A binder at this site on Tubby C 2, from Actinomycetes, faces a chemically mixed surface. Positively charged arginines crowd around a helix rich in small alanines, while a nearby loop offers leucines and a stretch of backbone. Charge, shape and hydrophobic contact all have to be reconciled in one 93-residue minibinder.

The target sequence is: MLEVKRAKLLGHQYEVTKDGQQLPELVLKRGRIEAEFSLDGTGYRVRRHRFSGVYELLAENDEVLASTDRVRRQWSLHAAGGDIQFRAASLTGREYSMLAPGGGTAGTIRREGMAGAGATADLPGLATEIQVFAVAAVLLSWRRKRTAAAARGAASG

The starting design is: GEEDEDEDEEGLTEEQLAEAEGVASLLEVLREGTPEARLLAVHLAAAYREMVSPEANFSPKEAARRMKDGMKRAGIDIDYDALLAVFRFLAAQ

Modelled complex:
């Protein structure tokens, strides 16, 4: 089980724990690179494409290791091991189910606490960097929705 | 409604986006009603009062710093840049 939770109130740094073991933090950013993390000394970055809404997981040499569709009620994650399908599991948009190839639920990503506070994920069969990437894409998607709503209020007011 | 909100964000500076995110995150925390949310509300109101007070007239930076210090004394580590974004938004209203 992957647990990702905000380190400071309102902050952008997230503590990452997998199966009770602390991993290096996930940092959400603004700009061309929207997130970064490291595992076993290897750095990873997350980039978002403006028009398609695709997130990409980048190696240090900018090789694309994985990508997503636009994160909405149904979306896919594309990695070397194949495509992984996700579907919203609640009307509130707080949970995604990872779908098994034959149907049914193989895993979950769930919002923990208030928006932006974090998420937990049960994503069996995925490499750790893919699990962190999937959670980051979901957190960034939730952040984008909150920011867009607030920006519309500020722009009109 | 169902449209991608990215286009709305593209019309804003990075500073405006940071302000919007700070405000959105603050409101979400306040809605939770947790002990941390209550402390946040108390310190926010106190710092805001000093910012709008004709006598104190603290800048957004000073209000954010004072609120961060107050929250720290209450045992809560809160992000200064997020607070600054909130107070800059409030000052512009």
């Amino acid at each position: 089980m992957l647990e990702v939770k905000r380190a400071k109130l309102l902050g952008h740094q997230y503590e990452v724990t997998k199966d009770g073991q602390q991993l290096p933090e996930l940092v959400l950013k603004r700009g061309r690179i929207e997130a970064e993390f490291s595992l076993d000394g290897t750095g990873y970055r997350v980039r978002r494409h403006r028009f398609s809404g695709v997130y990409e997981l980048l190696a240090e040499n900018d090789e694309v290791l994985a990508s997503t569709d636009r994160v909405r009620r149904q979306w896919s994650l594309h990695a070397a091991g194949g495509d992984i399908q996700f579907r919203a599991a609640s009307l509130t948009g707080r949970e995604y189910s990872m779908l098994a190839p034959g149907g049914g639920t193989a895993g979950t990503i769930r919002r923990e606490g208030m928006a932006g506070a974090g998420a937990t994920a049960d994503l069996p069969g995925l490499a750790t960097e893919i699990q962190v990437f999937a959670v980051a894409a979901v957190l960034l998607s939730w952040r984008r929705k909150r920011t867009a709503a607030a920006a519309r209020g500020a722009a009109s007011g | 409604g169902e449209e991608d909100e990215d286009e709305d964000e593209e019309g804003l500076t990075e500073e405006q986006l940071a302000e919007a995110e700070g405000v959105a995150s603050l409101l979400e925390v306040l809605r939770e009603g947790t002990p941390e949310a209550r402390l946040l509300a108390v310190h926010l109101a106190a710092a805001y009062r000093e910012m709008v007070s004709p006598e104190a007239n603290f800048s957004p930076k000073e209000a954010a710093r004072r609120m961060k210090d107050g929250m720290k004394r209450a045992g809560i580590d809160i992000d200064y840049d997020a607070l600054l974004a909130v107070f800059r938004f409030l000052a512009a209203q």

All structures here are computed, as is every verdict on whether binding rises, falls or holds; nothing is measured.

## Trial 1: position 21

What does E21H do, given that binder Glu21 lies against target Arg30 and Arg143 and forms a salt bridge with Arg30?

The variant ranks worse, and the starting design remains the current lead. The model cannot place it reliably on the target. Histidine is mostly uncharged, so the likely cost is the loss of a negative charge between two arginines.

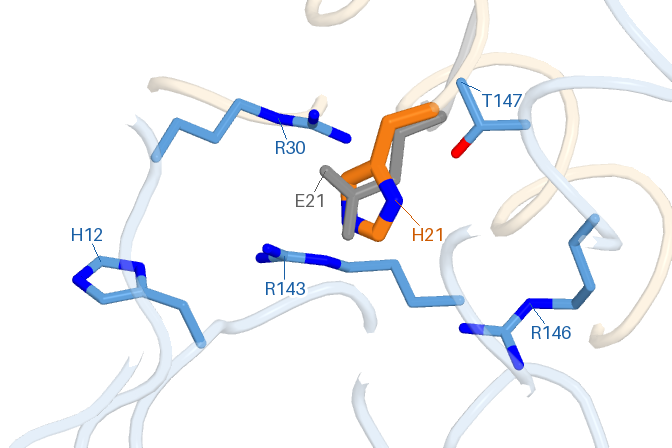
E21H is shown near target Arg30 and Arg143, with the old side chain gray, the new one orange and target residues blue. Only one of the repeated predictions is pictured each time, with dashes for its possible hydrogen bonds; the text counts only contacts that most of the models share.

## Trial 2: positions 5, 26 and 76

Binder Glu5 has no consistent partner, Leu26 grazes target Leu10, and Ile76 rests on target Leu9. How do E5Y, L26V and I76W fare together?

They rank worse and are dropped. No trustworthy binding arrangement emerges. Tryptophan may be too bulky beside target Leu9, but any of the three substitutions could be responsible.

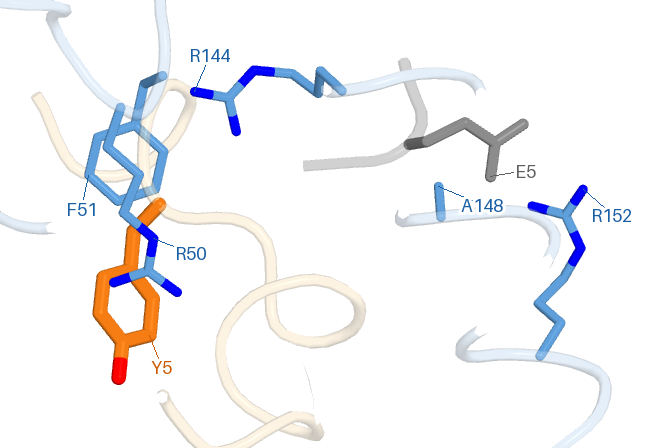
E5Y is overlaid on the earlier design's pose, near target Arg144, Ala148 and Arg152.

## Trial 3: positions 10, 14 and 24

What follows from E10Q, E14I and A24R? Binder Glu10 pairs with target Arg50, Glu14 brushes Arg30 and Gly31, and Ala24 sits against Arg146.

This set ranks worse, with its placement uncertain, and is discarded. Removing two acids and adding an arginine plausibly weakens attraction to a positive surface, though the individual effects cannot be separated.

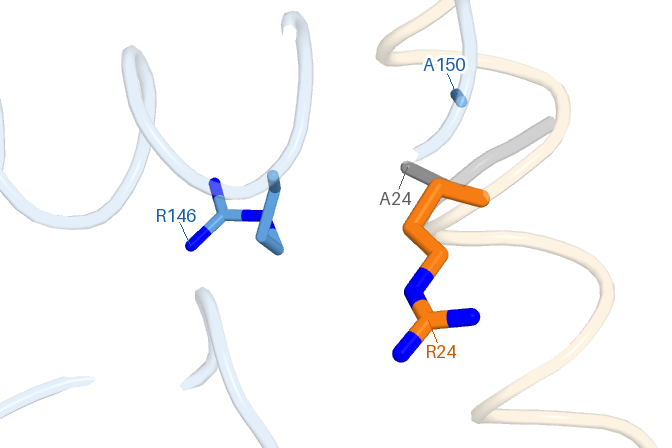
A24R is shown with target Arg146 and Ala150.

## Trial 4: position 8

Binder Asp8, in the first helix, makes no lasting contact with the target. Does D8A matter?

It ranks better and becomes the current lead. Ala8 now rests on target Ala148. Binder Glu2 also reaches target Arg72 and Glu5 reaches Lys145, while Glu10 loses its packing against Arg50. Alanine probably helps by favoring the helix and presenting a small nonpolar face to the target's own alanine.

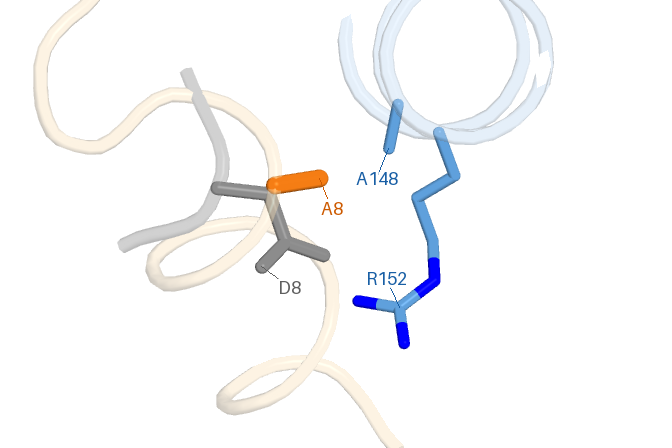
D8A is shown with target Ala148 and Arg152.

## Trial 5: position 9

Next door, binder Glu9 forms a salt bridge with target Arg144. What is the effect of E9L?

The design ranks better, and the current lead takes on Leu9. The leucine lies across target Arg144, Thr147 and Ala148. The backbone of binder Asp4 gains a hydrogen bond to target Arg152, while binder Leu17 and Ala20 lose contact with target Arg30 and Ala150, respectively. Covering a nonpolar patch, which can include the carbon chain of an arginine, seems worth more here than the ion pair.

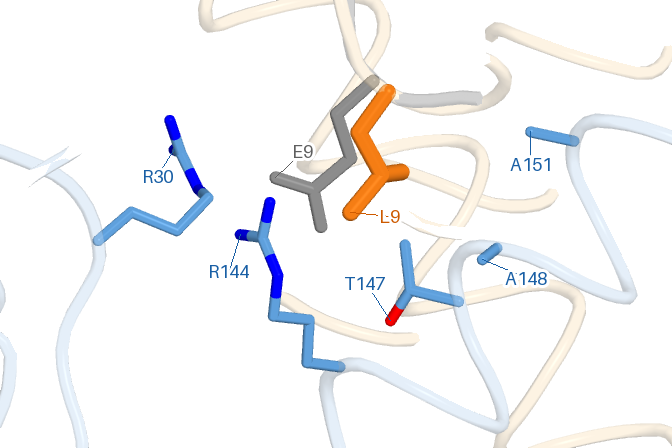
E9L is shown with target Arg144, Thr147 and Ala148.

## Trial 6: position 32

How does the design respond to E32P, where binder Glu32 touches target Met114 from the second helix?

The ranking is essentially unchanged, and Glu32 stays. Pro32 has no regular target partner, suggesting that the Met114 contact contributes little. Proline may be tolerated because the position is near the helix's end.

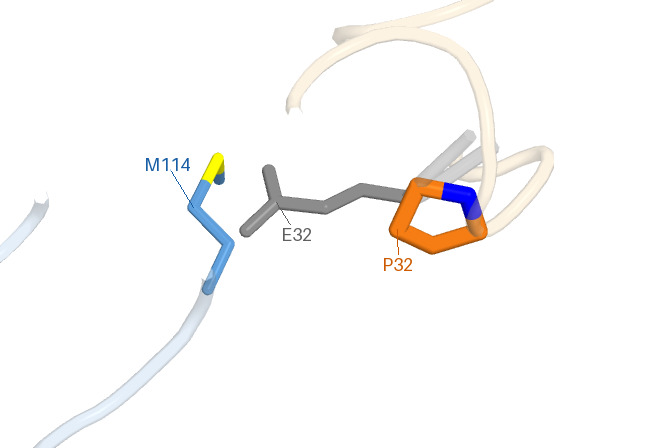
E32P is shown with target Met114.

## Trial 7: positions 8, 14 and 21

In the current lead, Ala8 contacts target Ala148 and Arg152, the backbone of Glu14 hydrogen-bonds to Arg30, and Glu21 lies against Arg30 while pairing with Arg143. What do A8S, E14K and E21T bring?

The result ranks far worse and is set aside. The model finds no dependable fit. Losing the acid at position 21 echoes trial 1, but a lysine near target Arg30 and a more polar residue at position 8 may also contribute.

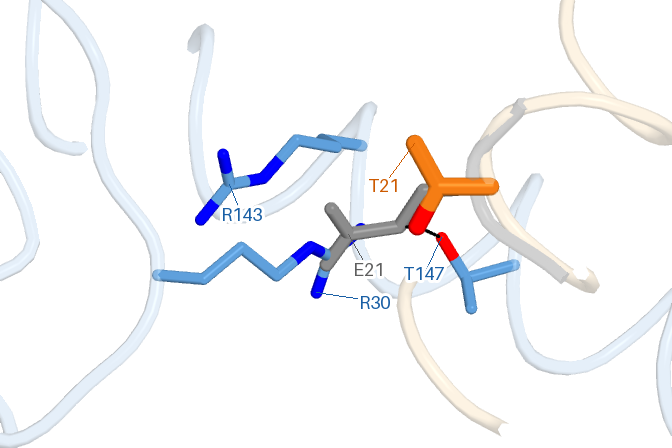
E21T is shown with target Arg30, Arg143 and Thr147.

## Trial 8: positions 24, 28 and 32

Binder Ala24 and Glu28 both meet target Arg146, and Glu32 meets Met114. Where do A24Y, E28Y and E32I leave the design?

They leave it ranking far worse, without a credible bound structure, so the current lead stands. Two large rings may crowd target Arg146, and two acids disappear as well. No single substitution can be blamed.

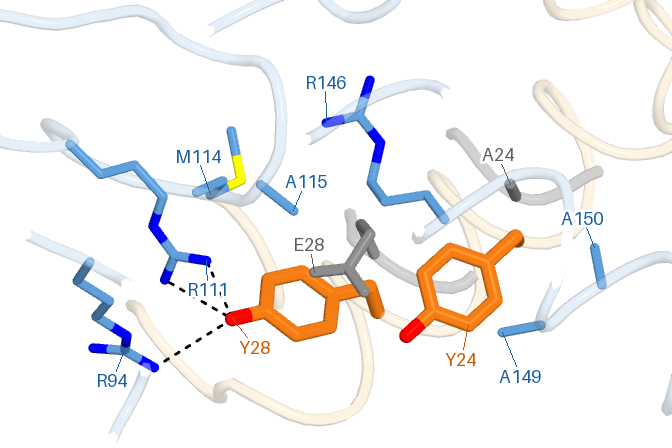
E28Y and A24Y are shown with target Arg111, Met114 and Arg146.

## Trial 9: position 23

Does V23T make a difference, when binder Val23 has no persistent contact with the target?

It ranks worse, and valine is kept. Thr23 has no such contact either, so the interface does not explain the result. Replacing a methyl group with a hydroxyl may disturb the binder's own packing.

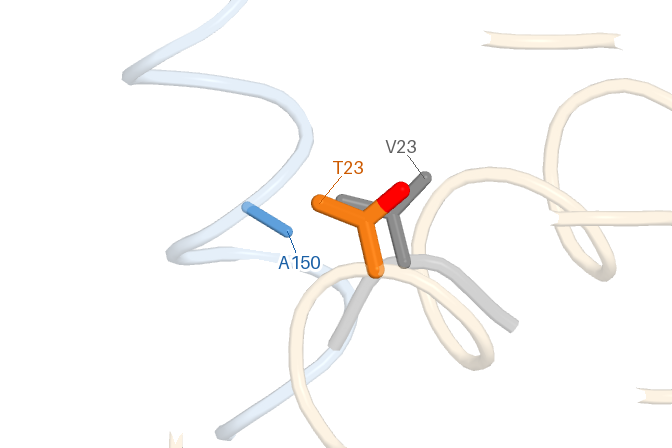
V23T is shown with target Ala150.

## Trial 10: positions 18, 78 and 79

Binder Ala18 just reaches target Arg30. In a binder loop, Ile78 nestles against target Leu9 and Leu10, while Asp79 touches Gly11 and makes a backbone-to-backbone hydrogen bond with target Leu9. What comes of A18E, I78E and D79F?

The combination ranks far worse and goes no further. Its position on the target is unresolved. A charge pressed against two leucines is the obvious suspect, although I78E is not tested alone.

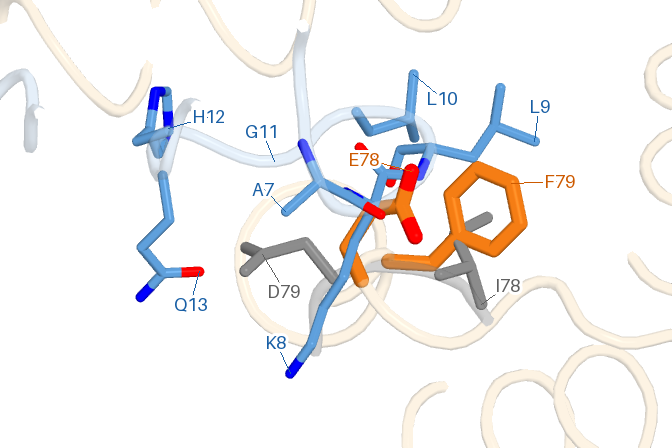
D79F and I78E are overlaid on the earlier design's pose, beside target Leu9, Leu10 and Gly11.

## Trial 11: position 24

What happens with A24P alone, at the spot where binder Ala24 meets target Arg146?

The variant ranks far worse, and alanine remains. No convincing complex is predicted. Proline lacks a backbone NH and, this deep in the second helix, probably distorts the segment carrying binder Glu21 and Glu28.

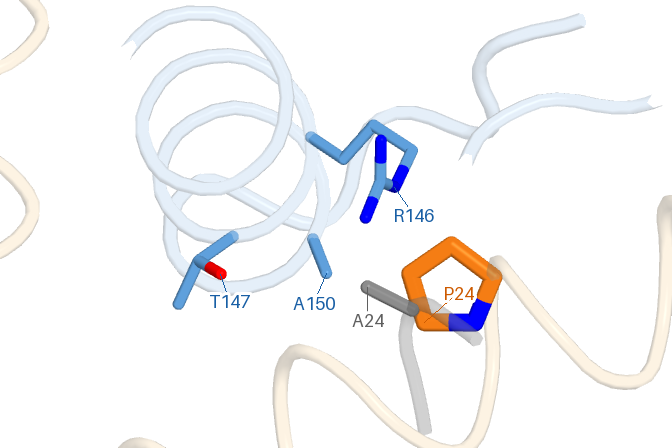
A24P is shown with target Arg146, Thr147 and Ala150.

## Trial 12: position 29

Binder Val29 leans on target Leu9. How does V29L compare?

It ranks about level, so the current lead keeps valine. Leu29 touches target Leu9, Leu10 and Ala115. Binder Glu14 gains packing against target Arg30, Glu21 pairs with Arg146, and Glu28 trades its packing against Arg146 for a salt bridge with Arg111. Either hydrophobic residue appears adequate, and extra contacts need not improve predicted binding.

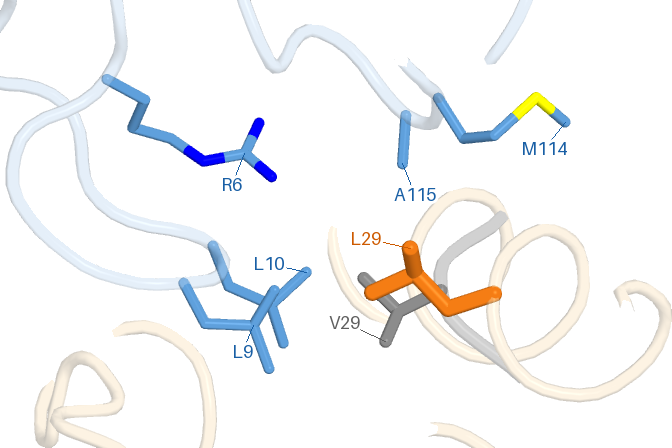
V29L is shown with target Leu9, Leu10 and Ala115.

## Trial 13: positions 2, 20 and 72

What do E2D, A20V and K72E do? Binder Glu2 pairs with target Arg72, Ala20 skims Thr147, Ala150 and Ala151, and binder Lys72 has no settled target partner.

Together they rank better, and all enter the current lead. Asp2 keeps the salt bridge and also contacts target Arg70, while Val20 fits firmly against the residues that alanine only skimmed. Binder Glu72 stays off the interface. Fuller packing and a more negative binder are both plausible explanations, and the trial cannot distinguish them.

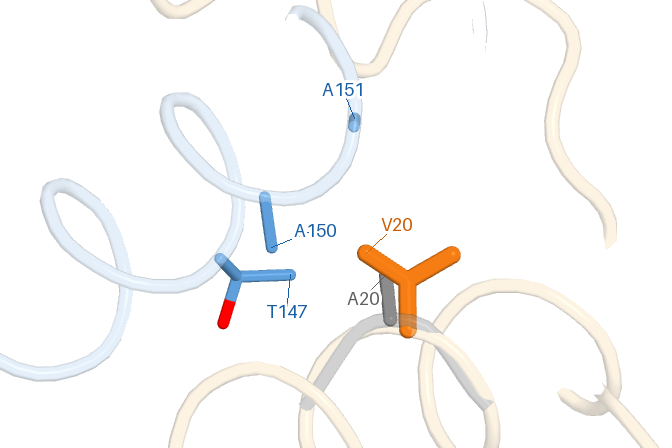
A20V is shown with target Thr147, Ala150 and Ala151.

## Trial 14: positions 13, 22 and 52

None of binder Thr13, Gly22 and Val52 engages the target consistently. How do T13S, G22A and V52I turn out?

This trio ranks better and is carried forward. The new residues also lack regular target contacts, so the interface offers no explanation. Alanine in place of glycine may steady the second helix, but that is conjecture.

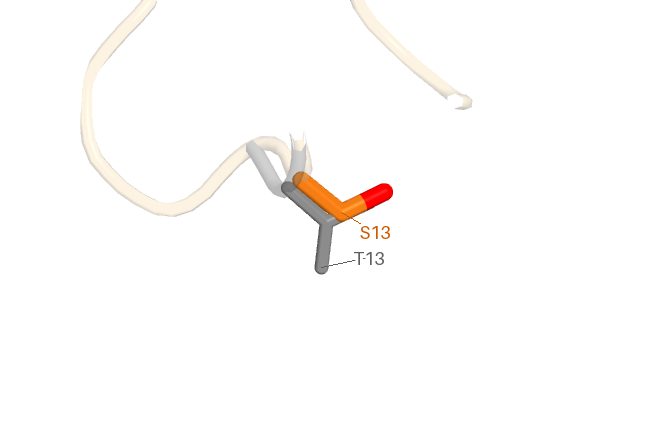
T13S is shown with no target residue close enough to draw.

## Trial 15: positions 5, 25 and 85

Binder Glu5 now lies against target Lys145 and Ala148, Ser25 lightly touches Leu10 and Arg146, and Ala85 has no stable partner. What results from E5N, S25L and A85N?

The design ranks better, and the current lead adopts all three. Asn5 retains the contact with target Ala148 and hydrogen-bonds to Arg152, Leu25 settles against target Arg6 and Leu10, and Asn85 remains unengaged. Binder Asp2 switches a salt bridge from target Arg72 to Arg48, and Glu3 takes up Arg70 and Arg72. The new hydrogen bond and the hydrophobic contact may both help, though neither is isolated.

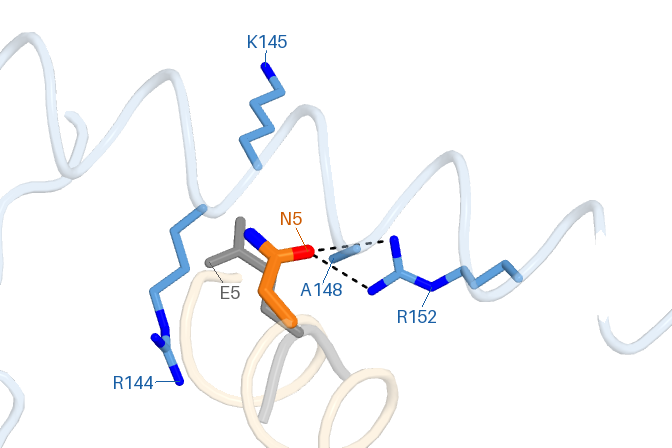
E5N is shown with target Lys145, Ala148 and Arg152.

## Trial 16: positions 9, 25 and 29

What about L9E, L25E and V29L? Binder Leu9 covers target Arg144, Thr147 and Ala148, Leu25 contacts Arg6 and Leu10, and Val29 touches target Leu9.

The variant ranks worse and is not kept. Glu9 pairs with target Arg144 but gives up Thr147 and Ala148, and Glu25 pairs with Arg6 and Arg146 but leaves Leu10. Leu29 extends to target Leu10 and Ala115. Binder Glu28 gains a hydrogen bond to the Ala115 backbone, while Asp2 loses target Arg48 and Arg70. Since V29L alone makes little difference in trial 12, the glutamates are the likelier cause, consistent with the preference for leucine in trial 5.

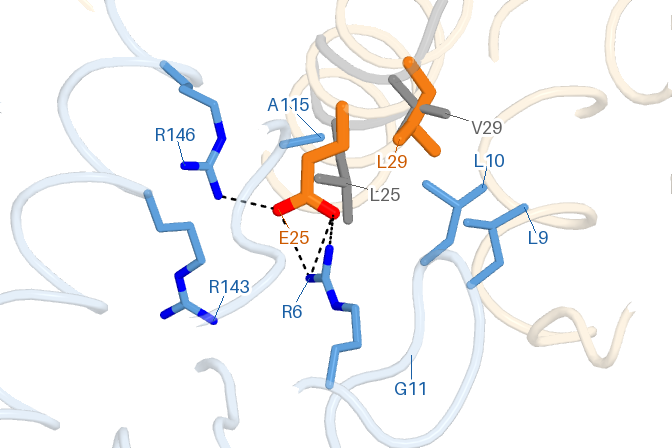
L25E and V29L are shown with target Arg6, Leu9, Leu10 and Arg146.

## Trial 17: positions 24, 32 and 78

Binder Ala24 rests on target Arg146, Glu32 touches Met114 and hydrogen-bonds to the Ala115 backbone, and Ile78 contacts target Leu9 and Leu10. How do A24L, E32I and I78V perform?

They rank far worse, leaving the current lead in place. Leu24 meets target Ala150 instead of Arg146, Ile32 keeps only Met114, and Val78 retains both leucines. Binder Glu28 gains target Met114, but binder Leu9 loses Arg144 and Val20 loses Ala150 and Ala151. The larger residue at position 24 may push the helices apart. Every replacement of Ala24 comes in a variant that ranks worse, although only proline is tested alone.

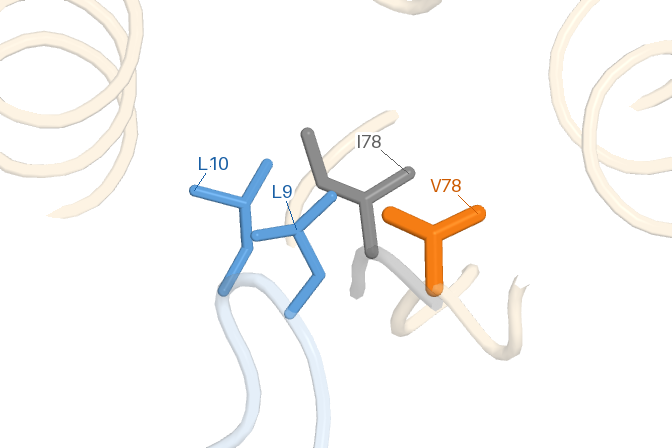
I78V is shown with target Leu9 and Leu10.

## What this target wants

The best design comes from trial 15. It ranks far better than the start, and its interface is predicted with confidence.

Its sequence is: GDEDNDEALEGLSEEQLAEVEAVALLLEVLREGTPEARLLAVHLAAAYREMISPEANFSPKEAARRMKDGMERAGIDIDYDALLNVFRFLAAQ

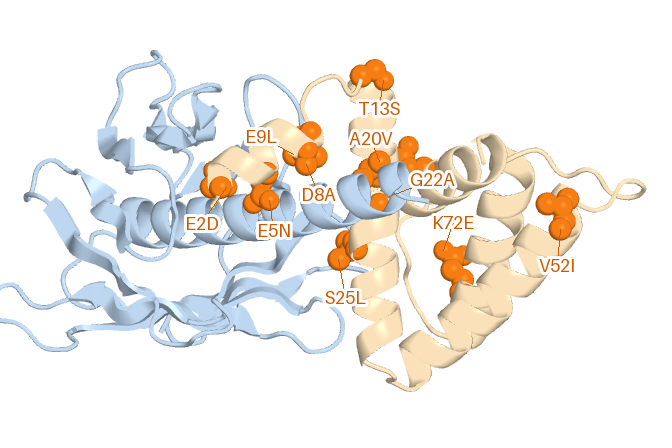
The final complex shows the target in pale blue, the binder in pale orange and side chains that differ from the start as orange spheres.

The predictions favor nonpolar side chains along the target's helix. Binder Ala8 and Leu9 have the clearest support, each tested alone. Val20 extends that surface and Leu25 reaches target Leu10, though both arrive with other substitutions. Around target Leu9 and Leu10, the model retains hydrophobic residues at binder positions 29, 76 and 78, with backbone hydrogen bonds from Asp77 and Asp79.

Acids appear best placed around those patches. Binder Glu21 pairs with target Arg30 and Arg143, and Glu28 with Arg111 and Arg146, while Asp2, Glu3 and Asp6 share the cluster of Arg48, Arg70, Arg72 and Arg144. Position 32 seems less demanding.

The predictions argue against removing the acid at binder position 21, putting proline at 24, making 23 polar, or trading the leucine at 9 for a salt bridge. More tentatively, they disfavor bulk at 24 and charge at 25 or 78.